# Mutational analysis of a nanobody against ribosomal protein uS8

The surface of small ribosomal subunit protein uS8 that this nanobody covers consists largely of loops, bordered by helix and strand residues. It offers both exposed backbone for hydrogen bonding and hydrophobic side chains for packing.

Target sequence: MLNDPLADALSIIKNAEIRGIHKCIIRPSSKLIGGVLTLLKEKGYLGNFEFVEDGKAGIYQVELLGSINNCGVIKPRYPIKLKEMDKWEARYLPARDFGLLILTTTDGIIAHDEARKKGIGGKLLAYVY

Starting nanobody: EVQLVESGGGLVKPGGSLRLSCAASGFTVSSYQMAWFRQAPGKEREFVSKIAKRGLIKYADSVKGRFTISRDNAKNSLYLQMNSLRAEDTAVYYCARFGYSGGLDDIIWGQGTLVTVSS

All structures and outcomes here are model predictions, and none has been checked by experiment. Numbering is sequential along each chain and follows no antibody scheme. Each candidate is made from, and compared with, the best design so far, called the incumbent.

## 1. Y100L

Y100L, in CDR3, is flagged as having little effect on predicted affinity. The tyrosine rests against target I18, which the smaller leucine only grazes, while the backbone of binder G102 gains a hydrogen bond to target Y129. These changes may offset each other. The starting design remains the incumbent.

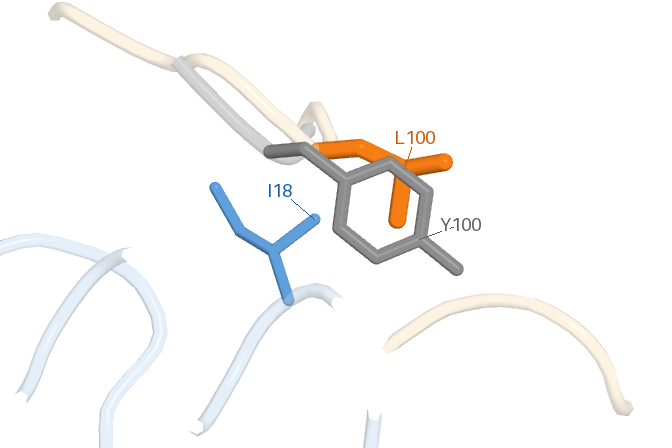
Y100L beside target I18, with the old side chain in gray, the new one in orange and target residues in blue. The close-ups each come from a single predicted structure, whose polar contacts are dashed; the description keeps to bonds found in a majority of the models.

## 2. R54N

Weaker binding is computed for R54N, in CDR2. Arginine lies against target H22 and L65, and hydrogen-bonds to H22 and the backbone of L64 and L65. Asparagine keeps only the bond to L65, probably because it is too short to span this patch. R54 stays.

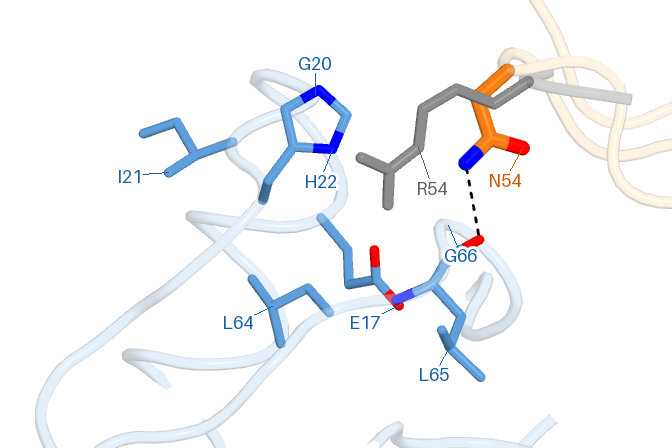
R54N with target H22, L64, L65 and nearby residues.

## 3. F98W

Following F98W, in CDR3, the modelled complex is less stable. Binder F98 sits against target N69, Y129 and the target's own F98. Tryptophan loses the Y129 contact, and binder L104 loses its packing with target Y92 and L93, although binder G102 gains a backbone hydrogen bond to Y129. The larger ring appears to disturb the surrounding fit and is not kept.

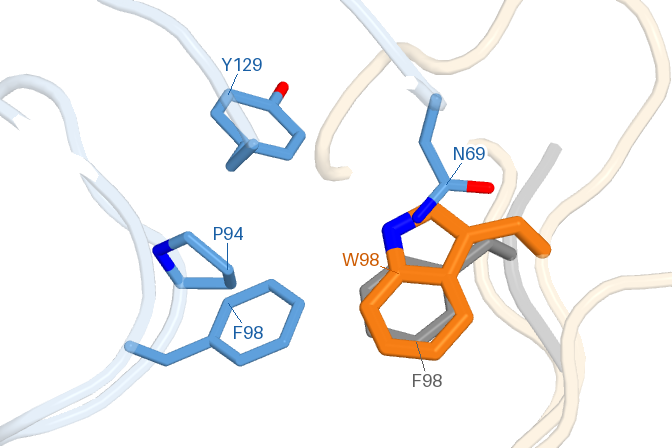
F98W among target N69, P94, F98 and Y129.

## 4. A52N

For A52N, in CDR2, the prediction is that binding improves. Alanine scarcely reaches target G66, whereas asparagine packs against it and hydrogen-bonds to target S67 and the L65 backbone. A small amide suits an exposed loop, and these gains seem to outweigh the loss of the bond between binder R54 and target H22. This candidate becomes the incumbent.

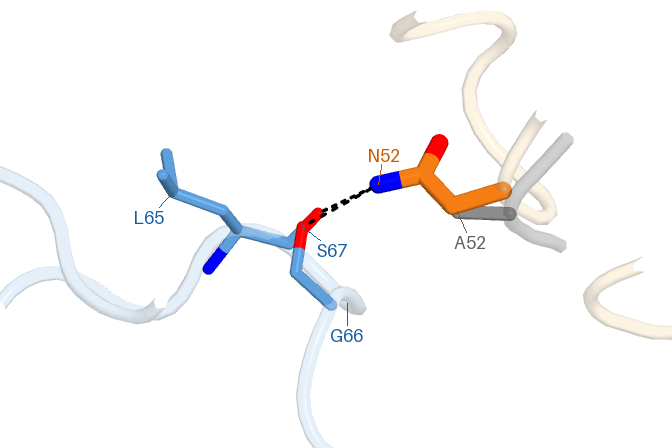
A52N beside target L65, G66 and S67.

## 5. Y100F

Y100F registers as roughly neutral for predicted affinity. Phenylalanine lies against target I18 as tyrosine does, which suggests that the hydroxyl contributes little in this design. The incumbent keeps Y100.

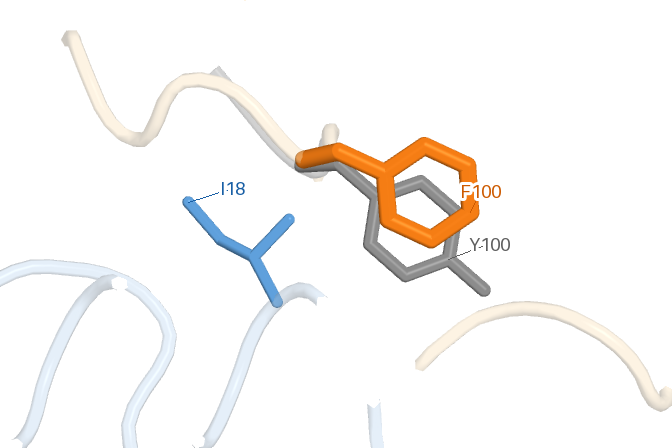
Y100F next to target I18.

## 6. Q33L

Much weaker binding is computed for Q33L, in CDR1. In the incumbent, glutamine both packs against target N69 and hydrogen-bonds to it. Leucine cannot form that bond and makes only slight contact, and binder N52 also loses its bond to target S67.

Binder R54 regains its bond to target H22 and binder F98 picks up target P94, but these do not compensate. N69 seems to prefer a polar partner here, and Q33 stays.

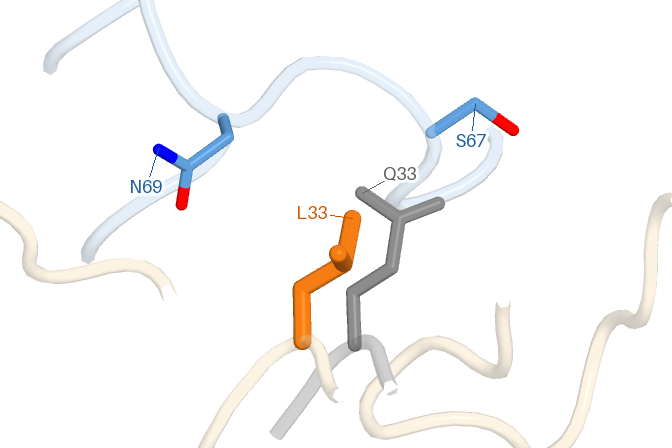
Q33L with target S67 and N69.

## 7. G102L

Following G102L, in CDR3, the complex is predicted to be about equally stable. Glycine only brushes target N69, N70 and Y129, and leucine finds no lasting contact. The added hydrophobic bulk apparently has nothing to settle against, and the mutation is not carried forward.

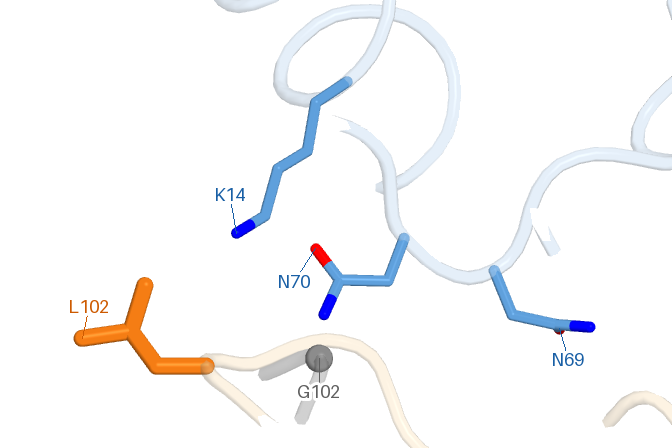
G102L with target K14, N69 and N70.

## 8. F98Q

With F98Q, predicted binding worsens sharply. The binder's phenylalanine packs against target N69, F98 and Y129, but the glutamine variant cannot be placed reliably, so its contacts are unknown. Loss of aromatic packing is a plausible cause. The incumbent is unchanged.

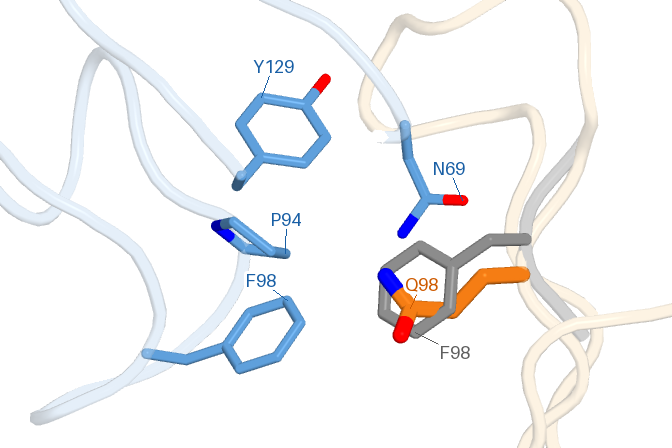
F98Q with target N69, P94, F98 and Y129.

## 9. K53T

K53T, in CDR2, is flagged for a predicted loss of affinity. Lysine donates a hydrogen bond to the backbone of target E17, a helix residue, while threonine makes no consistent contact with the target. The short, branched side chain probably cannot cover the distance, and it is discarded.

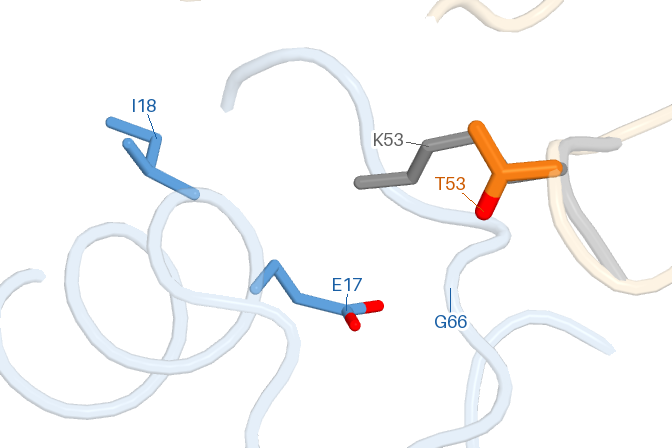
K53T with target E17, I18 and G66.

## 10. K53R

Tighter binding is computed for K53R. Arginine hydrogen-bonds to the backbone of target E17 just as lysine does, so the contacts alone do not explain the gain. Its guanidinium group may offer better reach or geometry. K53R joins A52N in the incumbent.

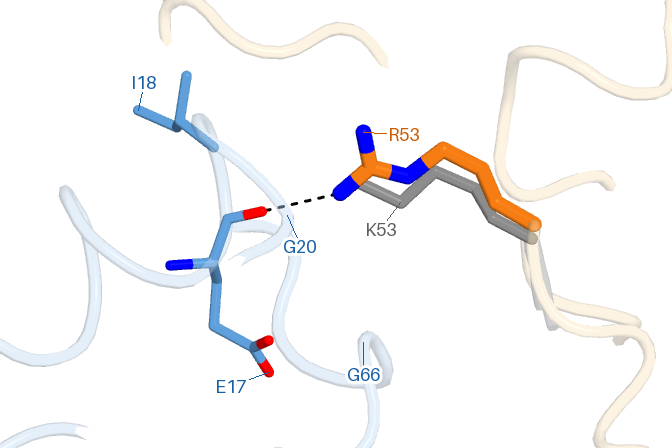
K53R with target E17, I18, G20 and G66.

## 11. N52Q

Following N52Q, the modelled complex is far less stable. Asparagine hydrogen-bonds to target S67 and the backbone of L65 and G66, and also rests on G66. Glutamine bonds to and packs against S67 alone, and binder L56 loses its packing with target L65. Since both residues carry an amide, the extra methylene probably moves that group out of register with the loop. N52 stays.

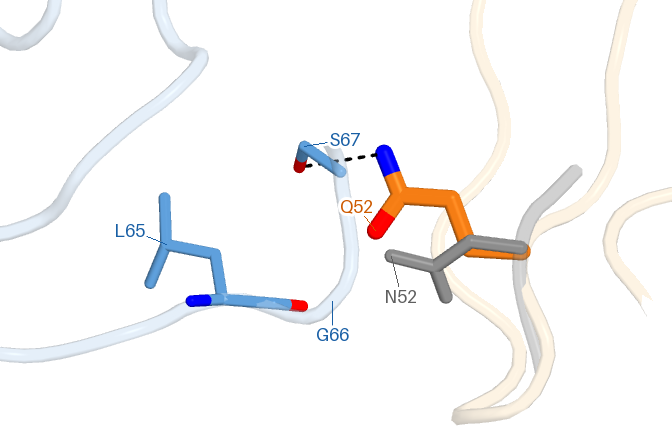
N52Q beside target L65, G66 and S67.

## 12. K50Y

For K50Y, in CDR2, binding is predicted to hold. Lysine hydrogen-bonds to the backbone of target S67 and lies against target F98. Tyrosine also bonds to S67 and packs against the same ring, so it seems to fill both roles without a positive charge. The incumbent retains K50.

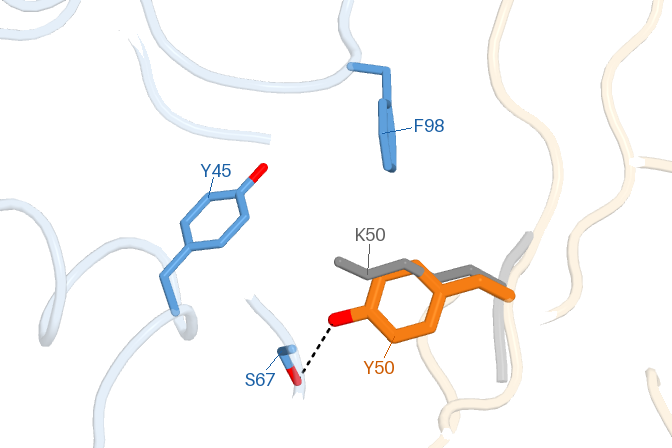
K50Y with target Y45, S67 and F98.

## 13. F98S

F98S is flagged for a large loss of predicted affinity. Serine gives up the ring's packing against target N69, F98 and Y129, leaving only a glancing contact with N69.

The effects spread: binder Q33 shifts its packing from target N69 to S67 and bonds to the S67 backbone, binder K50 comes away from target F98, and binder N52 loses its bond to the target G66 backbone. The ring may therefore help position its neighbours, and it is retained.

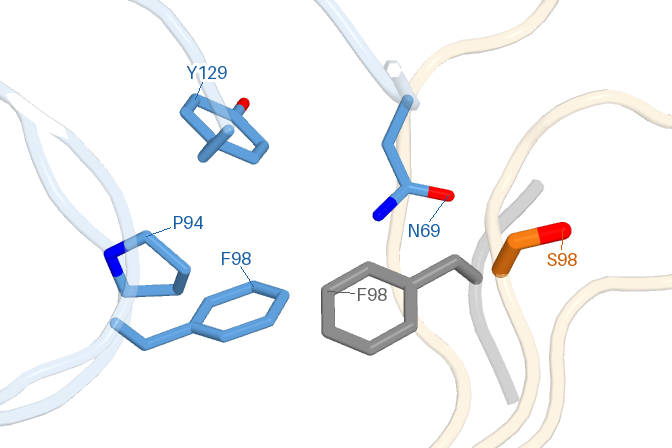
F98S among target N69, P94, F98 and Y129.

## 14. S101G

Computed binding is tighter for S101G, in CDR3. Serine makes only marginal contact with target K14, whereas glycine forms a backbone-to-backbone hydrogen bond with target N69. Binder Y100 now packs against target G66 and bonds to its backbone, and binder F98 gains contact with target P94, though binder G103 loses its backbone bond to target Y129.

Glycine's conformational freedom probably lets the loop settle into a closer fit. The mutation enters the incumbent.

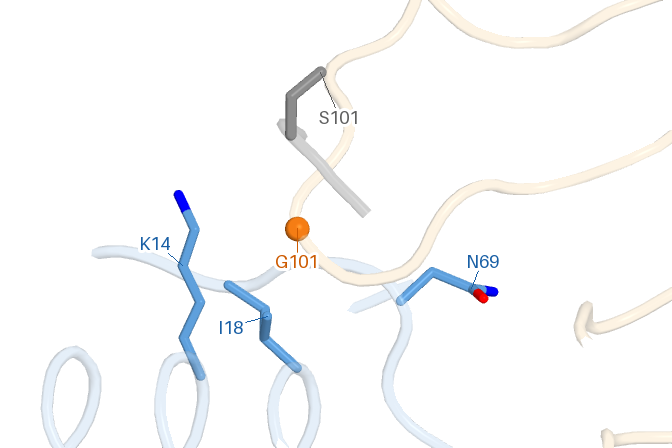
S101G with target K14, I18 and N69.

## 15. G103M

Following G103M, in CDR3, the predicted stability of the complex is about the same. Methionine, like glycine, only skims target N70 and Y129, so its long side chain appears to add no useful packing. G103 stays.

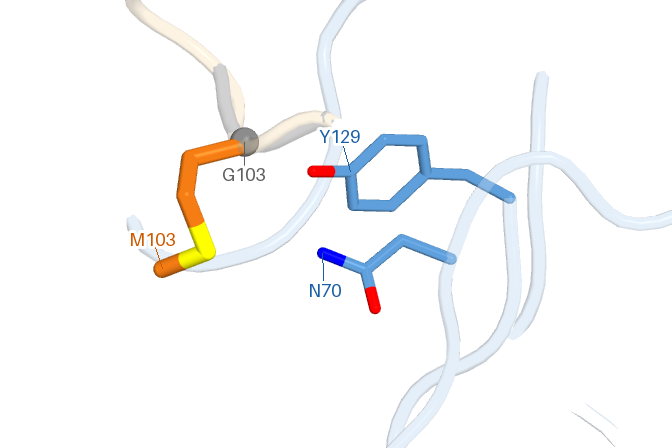
G103M near target N70 and Y129.

## Final design and target preferences

The best design is A52N/K53R/S101G. It is predicted to bind far better than the starting nanobody, and its interface is modelled with confidence.

Final sequence: EVQLVESGGGLVKPGGSLRLSCAASGFTVSSYQMAWFRQAPGKEREFVSKINRRGLIKYADSVKGRFTISRDNAKNSLYLQMNSLRAEDTAVYYCARFGYGGGLDDIIWGQGTLVTVSS

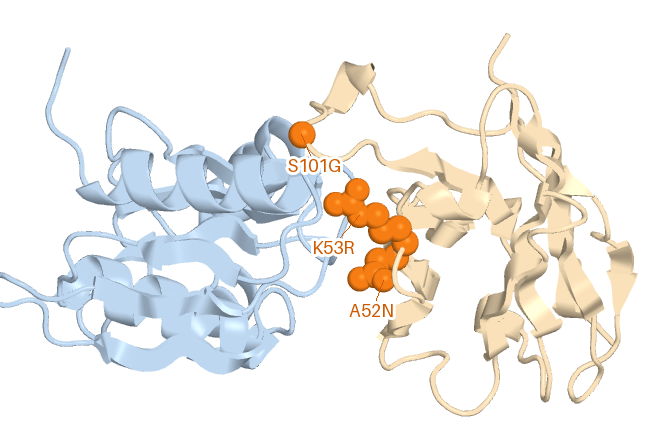
The final complex, with the target in pale blue, the binder in pale orange and the side chains that differ from the start as orange spheres.

At the target patch formed by N69, P94, F98 and Y129, the predictions favor phenylalanine at binder position 98. Tryptophan fares worse, and polar glutamine or serine far worse. Binder F37, F47, L104 and I107 extend the hydrophobic contact, and the backbones of binder R45 and F47 pair with that of target R96, although none of these positions is varied.

Along the target's L64 to N69 stretch and at E17, the predictions favor polar side chains of suitable length: binder glutamine at 33, asparagine at 52 and arginine at 53 and 54. The changes to avoid are leucine at 33, the longer amide at 52 and short side chains at 53 or 54.

In the binder's CDR3, the predictions favor glycine at 101, apparently for its flexibility. Leucine or phenylalanine at 100, leucine at 102 and methionine at 103 are tolerated without benefit in the designs where they are tried, as is tyrosine at 50 in CDR2. Overall, the modelled target prefers a well-fitted aromatic ring, hydrogen-bonding groups that reach its exposed backbone, and a CDR3 free to lie close to its surface.